# Tuning a helical minibinder against a clostridial putative Se/S carrier protein

The surface this binder covers has three parts: a helix bearing both hydrophobic and charged side chains, a neighbouring hydrophobic patch on β-strands, and loops that offer backbone groups and a glutamate. It belongs to a putative Se/S carrier protein-like domain-containing protein from Clostridia, and the sequence shown may be a single domain of that protein. The binder has 92 residues and lays two helices across the site.

Target sequence: MEDILFTFHNTHHSILAEKILLEANIPVKVMPMPEVITAGCGLCLRLPEADGLCAYHLLKSSSISPRGIYRKNSGLYVELQIETLHT

Starting binder: PSRAERLRGALHLYNIIMSFIRILMEIIADPSLSLYMKQRMLQFIEEFIESLKRQVDALGDEDMKRKLKRAQREAKKAKKALKEHEAAVAAQ

In silico complex, binder last:
């Protein structure tokens, strides 16, 4: 079972998203934005892929839209579409 | 990973830490951001500095040791500034 990364437009959205998901008992971990995803500085959330769809909808209900969703695959990050996430 | 890749990763983490310290210092007095947000940001800065320390200790690179010390000094300044802001808000 792989983890996925949610990225956000700014750091305060990442911190709010962390709080929302933890309160919903989704096991998220904050990490520095991988350099290969963006040249800028930022935070992202790592969470189980199985929780991805639920997490996405919880964040949307709080008016937080992830900027991107990624899966790490053999040292590379592949951007996912929300439609590919499973429950 | 190679020594060059580990050094690049440590430098990337250092740059993130310094950027977050600068942002925290800029937003301390911003009333549109909650005290929780500011405090949580400082917590991440401190966590990332501990991670940087482990990476720098493993590398033994002298330039990265100097960068680590700078990050620690600047984080201490940010922590002091936030604590002073917290005290001022509590006194209001």

All structures and outcomes here are computed, and none has been measured in the laboratory. Each variant is built on, and compared with, the current lead, meaning the best design so far. Mutations are always in the binder.

## 1. Met41→Phe

With Met41→Phe, the variant comes out behind the starting design in the prediction. Met41, on the binder's second helix, rests against target Ile15. With phenylalanine there, the model cannot place the binder with confidence, so there are no new contacts to read. A rigid ring may be too bulky for a space that flexible methionine can fit.

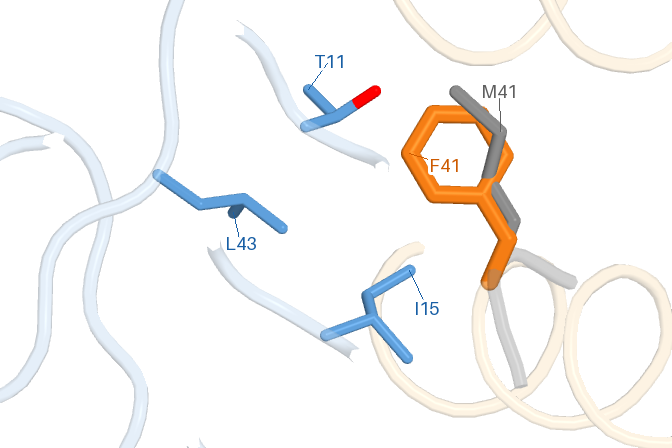
Met41→Phe, with the old side chain in gray, the new one in orange, and target Thr11, Ile15 and Leu43 in blue. Only one of the repeated predictions is pictured each time, with dashes for its possible hydrogen bonds; only those that persist from model to model count as bonds in the text.

## 2. Phe44→Tyr

Phe44→Tyr lowers predicted affinity. Phe44, also on the second helix, sits against target Ile15, Val30 and Leu43, a hydrophobic patch where helix meets strands. The variant yields no reliable complex. Tyrosine adds only a hydroxyl, so the extra length or polarity presumably suits this patch poorly.

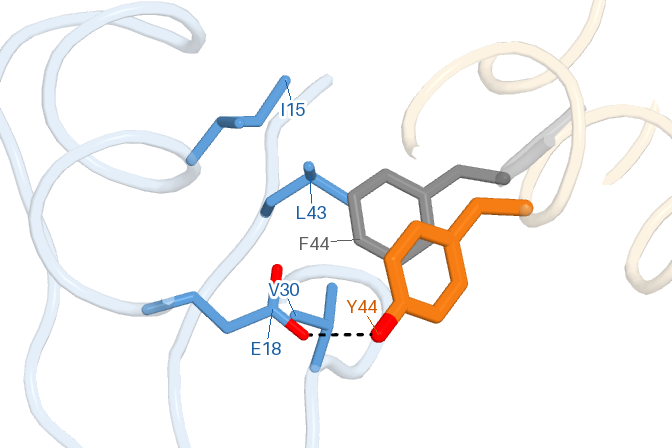
Phe44→Tyr beside target Ile15, Glu18, Val30 and Leu43.

## 3. Asn15→Val and Phe48→Tyr

Together, Asn15→Val and Phe48→Tyr make the design less likely to bind, by the model. Asn15 on the binder's first helix only grazes target Cys41, while Phe48 on the second lies against target Pro32 and Leu43. The variant's placement is uncertain. A hydroxyl could be unwelcome among those nonpolar side chains, but either mutation may be responsible. The starting design remains the current lead.

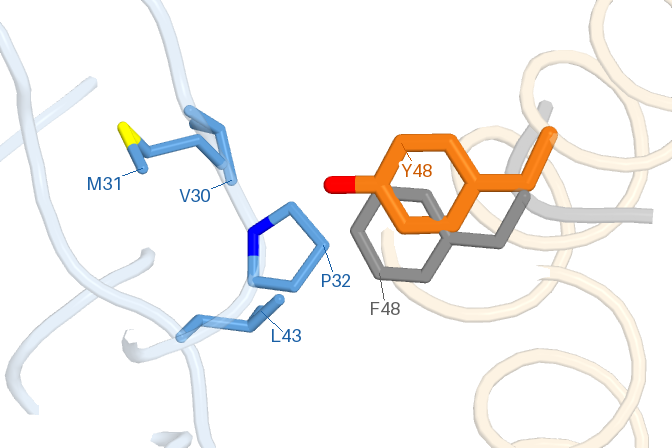
Phe48→Tyr with target Val30, Met31, Pro32 and Leu43.

## 4. Phe44→Ile

Phe44→Ile comes out far ahead in the prediction and becomes the current lead. Isoleucine meets the same target residues as phenylalanine did: Ile15, Val30 and Leu43. The contacts alone therefore do not explain the gain. One plausible reading is shape: a smaller, branched side chain keeps the patch covered with hydrocarbon while letting the helix settle more comfortably.

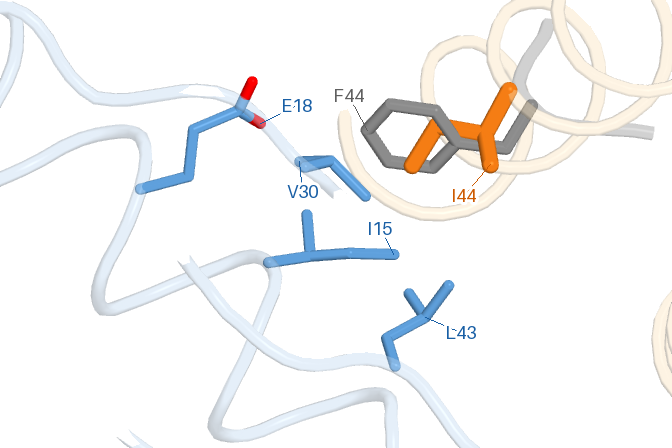
Phe44→Ile among target Ile15, Glu18, Val30 and Leu43.

## 5. Ile27→Met

Ile27→Met leaves predicted affinity about where it was. Ile27, on the binder's first helix, has no lasting contact with the target, whereas the longer methionine reaches target His12. An added contact need not bring an advantage, and the current lead keeps its isoleucine.

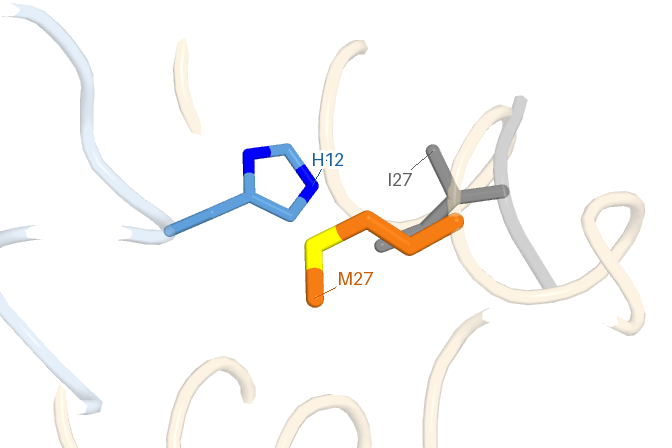
Ile27→Met near target His12.

## 6. Tyr36→Gln

After Tyr36→Gln, predicted affinity falls sharply. Tyr36, near the start of the binder's second helix, lies against target Lys19, and glutamine keeps no regular contact with the target. Lysine has a long hydrocarbon stem beneath its charge. An aromatic ring can cover that stem, which a smaller, polar amide probably cannot do well.

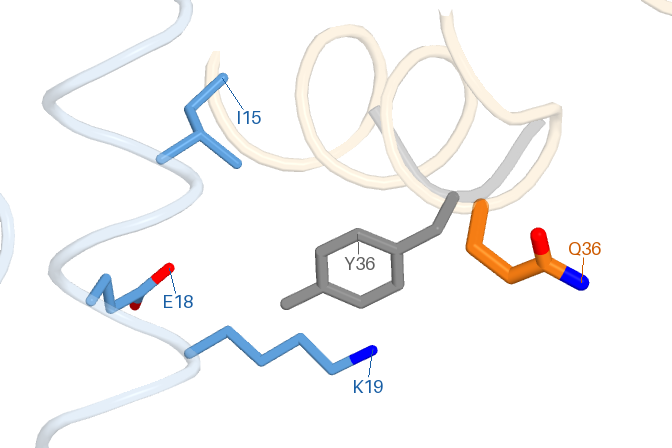
Tyr36→Gln with target Ile15, Glu18 and Lys19.

## 7. Tyr36→Arg

The Tyr36→Arg variant is far less likely to bind, by the model. The contact with target Lys19 disappears again, and arginine finds no steady partner despite its length. Repulsion from the lysine may contribute, but neutral glutamine also fares badly, so loss of the ring is the simpler shared explanation. The current lead retains Tyr36.

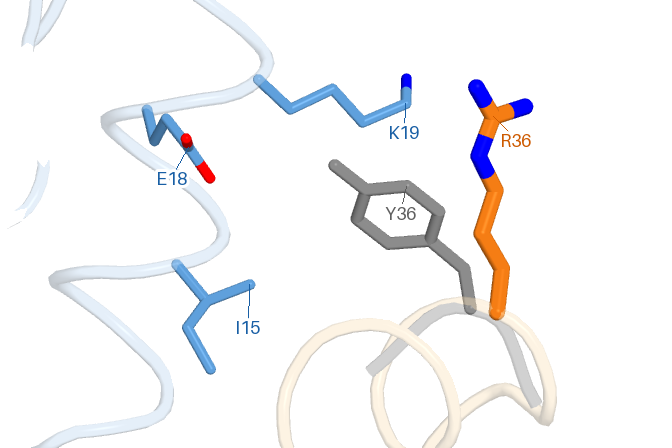
Tyr36→Arg alongside target Ile15, Glu18 and Lys19.

## 8. Phe20→Leu and Ile27→Met

Combining Phe20→Leu with Ile27→Met raises predicted affinity, and both join Ile44 in the current lead. On the binder's first helix, Phe20 touches target Thr11, Gly42 and Leu43, while leucine keeps only Leu43. The new Met27 just brushes target His12.

Contacts also shift along that helix. Binder Ile16 and Ser19 lose touch with target Cys41. Binder Arg8 now rests against target Glu35, its salt-bridge partner, and the binder's own His12 gains a hydrogen bond to that glutamate's backbone.

Since Ile27→Met alone makes little difference, Phe20→Leu is the likelier cause, although the two could act together. The smaller side chain may let the helix sit better against the target's loop.

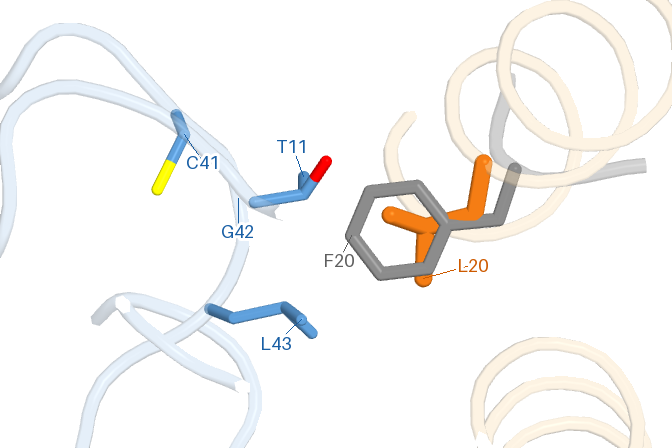
Phe20→Leu with target Thr11, Cys41, Gly42 and Leu43.

## 9. Asp61→Ser

Asp61→Ser comes out roughly level with the current lead in the prediction and is not kept. The position lies in a binder loop, where neither side chain makes a sustained contact with the target. Removing a charge away from the interface appears to matter little here.

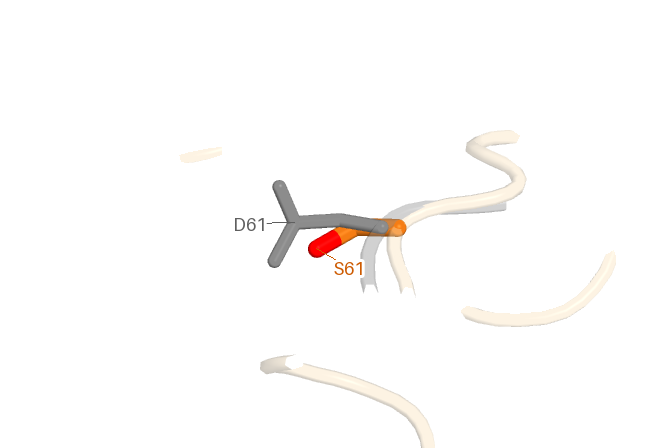
Asp61→Ser, with no target residue close enough to be drawn.

## 10. Met37→Glu and Met41→Gln

With Met37→Glu and Met41→Gln, the design is about as likely to bind as before, by the model. In the current lead, Met37 covers target His12, Ile15 and Leu16, and Met41 meets target Thr11 and Ile15. Glutamate hydrogen-bonds to target His12 and still touches Leu16, while glutamine keeps the contact with target Ile15. Binder Tyr36 also reaches that isoleucine.

The new contacts may offset the lost hydrophobic ones, though the two mutations cannot be judged separately. Both methionines stay.

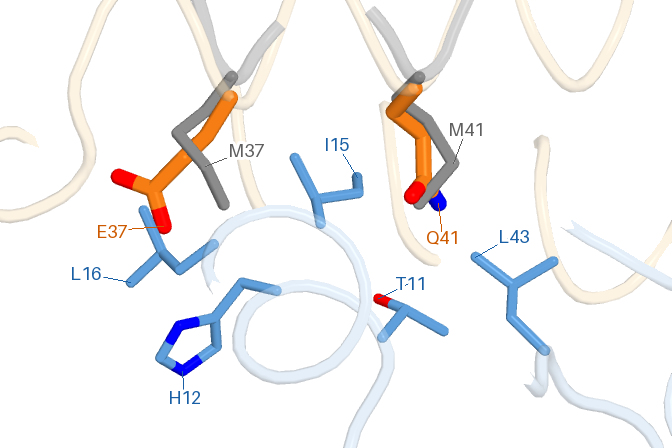
Met37→Glu and Met41→Gln with target Thr11, His12, Ile15, Leu16 and Leu43.

## 11. Arg8→His and Ile23→Ser

Arg8→His with Ile23→Ser produces no clear change in predicted affinity, and neither is carried forward. Both sit on the binder's first helix. Histidine still lies against target Glu35, replacing arginine's salt bridge with a hydrogen bond, and serine gives up only a faint contact with target Thr11. This suggests that the glutamate can accept a polar partner other than arginine.

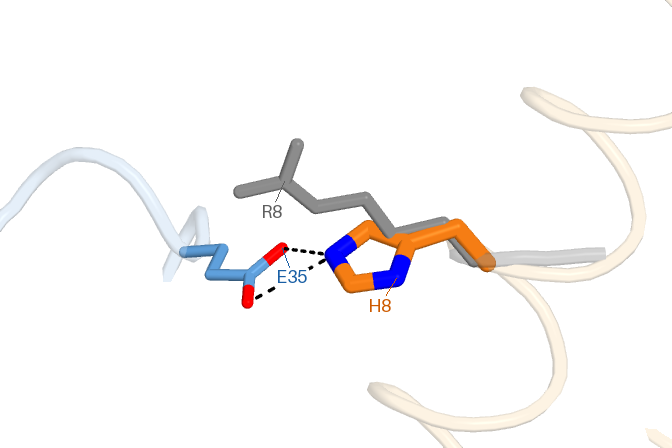
Arg8→His beside target Glu35.

## 12. Ile44→Tyr

Ile44→Tyr puts the variant behind in the prediction. Tyrosine keeps the contacts with target Ile15, Val30 and Leu43, and also touches and hydrogen-bonds to target Glu18. The extra bond apparently does not repay the cost of fitting a large ring with a polar tip into this patch. That agrees with the earlier comparisons, where tyrosine trails phenylalanine and phenylalanine trails isoleucine. The current lead keeps Ile44.

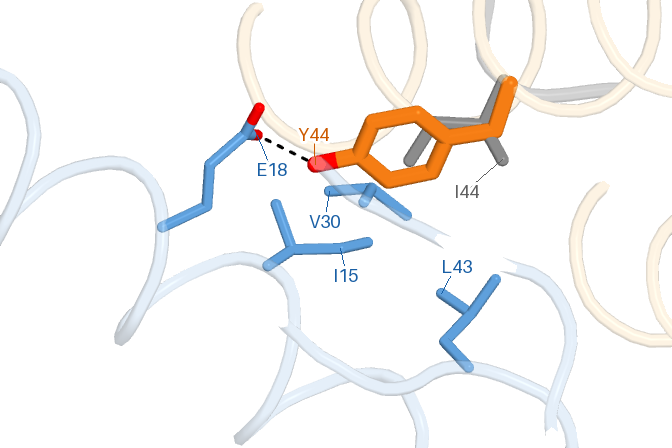
Ile44→Tyr among target Ile15, Glu18, Val30 and Leu43.

## 13. Met41→Ser

Under Met41→Ser, predicted affinity holds about steady, and the current lead is unchanged. The small serine loses target Thr11 and scarcely reaches target Ile15. Elsewhere, binder Ile16 meets target Cys41 and binder Ile23 meets target Thr11, while binder Arg8 lies less closely against target Glu35. Methionine's bulk seems dispensable, perhaps because other side chains compensate.

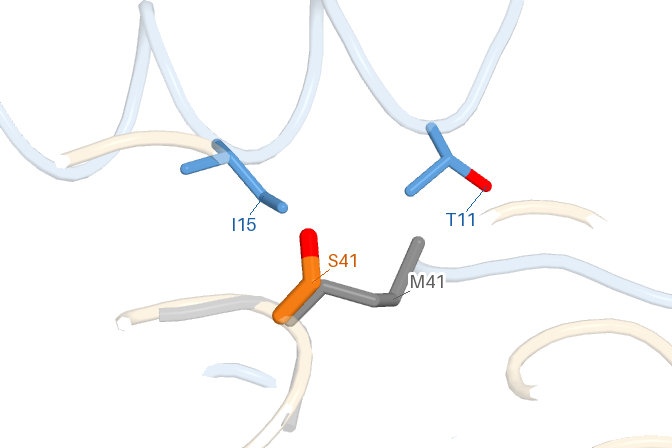
Met41→Ser with target Thr11 and Ile15.

## 14. Arg40→His

Arg40→His comes out far behind in the prediction and is dropped. Arg40, on the binder's second helix, lies across target Ile15 and forms a salt bridge with target Glu18. Histidine touches both and hydrogen-bonds to the glutamate, but it is shorter and mostly uncharged at neutral pH.

The lost charge pairing is the likely cause. The same swap is tolerated in the variant that alters binder position 8, so the value of a salt bridge seems to depend on its surroundings.

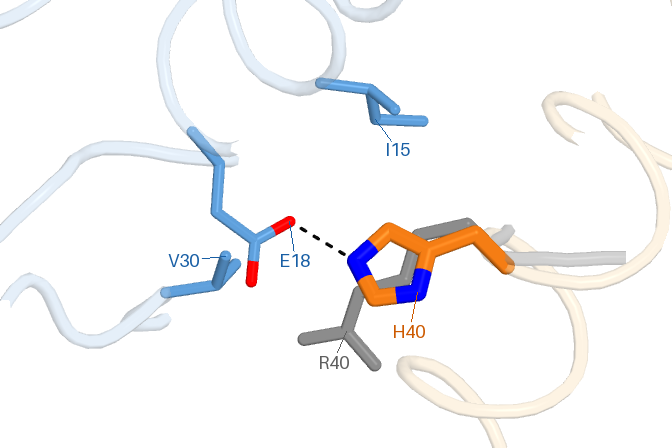
Arg40→His near target Ile15, Glu18 and Val30.

## 15. Met41→Ile

Met41→Ile roughly ties with the current lead in the prediction and is not adopted. Isoleucine keeps target Ile15 but loses target Thr11, which binder Ile23 now touches. The position appears to accept varied side chains. Only phenylalanine, the bulkiest tried, falls behind, and that comparison is made in the starting design.

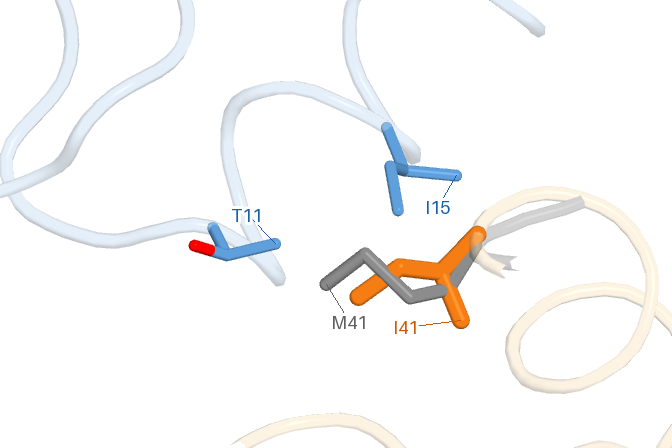
Met41→Ile beside target Thr11 and Ile15.

## 16. Met37→Ile

Met37→Ile makes binding neither clearly more nor less likely, by the model, so the current lead stands. Isoleucine covers target His12, Ile15 and Leu16 just as methionine does, and binder Met27 picks up target Thr11. Either hydrophobic side chain seems adequate on this face of the target helix.

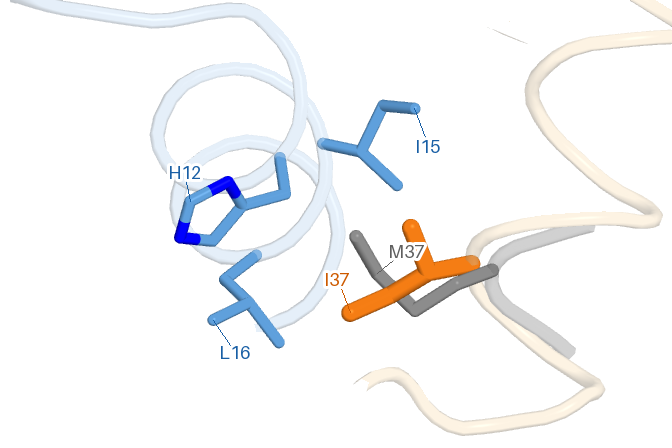
Met37→Ile with target His12, Ile15 and Leu16.

## The final design

The best design overall is variant 8, which carries Phe20→Leu, Ile27→Met and Phe44→Ile. It comes out far ahead of the start in the prediction, and its interface is modelled with confidence.

Final binder: PSRAERLRGALHLYNIIMSLIRILMEMIADPSLSLYMKQRMLQIIEEFIESLKRQVDALGDEDMKRKLKRAQREAKKAKKALKEHEAAVAAQ

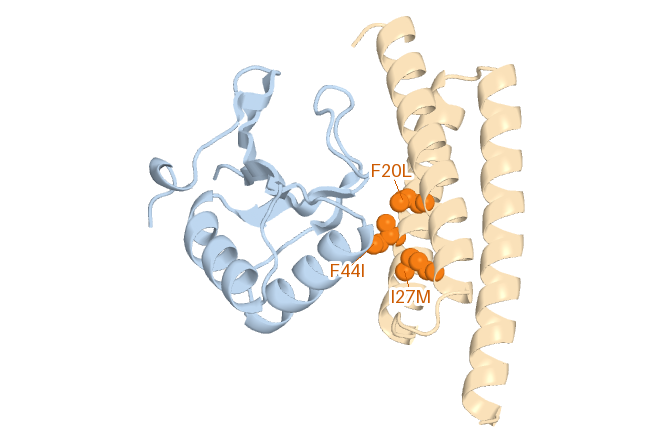
The whole final complex, with the target in pale blue, the binder in pale orange and the side chains that differ from the start as orange spheres.

## What this target wants from a binder

At the hydrophobic centre, the predictions favor medium-sized aliphatic side chains over aromatic ones. The clearest case is binder Ile44 against target Ile15, Val30 and Leu43. Binder Leu20 against target Leu43 points the same way, though it is tested only alongside Met27.

Along the target helix, they strongly favor keeping binder Tyr36 against target Lys19 and binder Arg40 paired with target Glu18. Binder positions 37 and 41 also touch this helix but are more forgiving.

The modelled interface also has binder Phe48 over target Met31, Pro32 and Leu43, and binder Leu13 and Ile16 against that proline. Binder Arg8 pairs with target Glu35, and binder His12 hydrogen-bonds to the backbone of target Met33 and Glu35. No variant isolates what each of these contributes.

The predictions argue against an aromatic ring at binder position 44, glutamine or arginine at 36, histidine at 40, phenylalanine at 41, and the pairing of Val15 with Tyr48. On this surface, suitable shape and charge appear to matter more than extra contacts.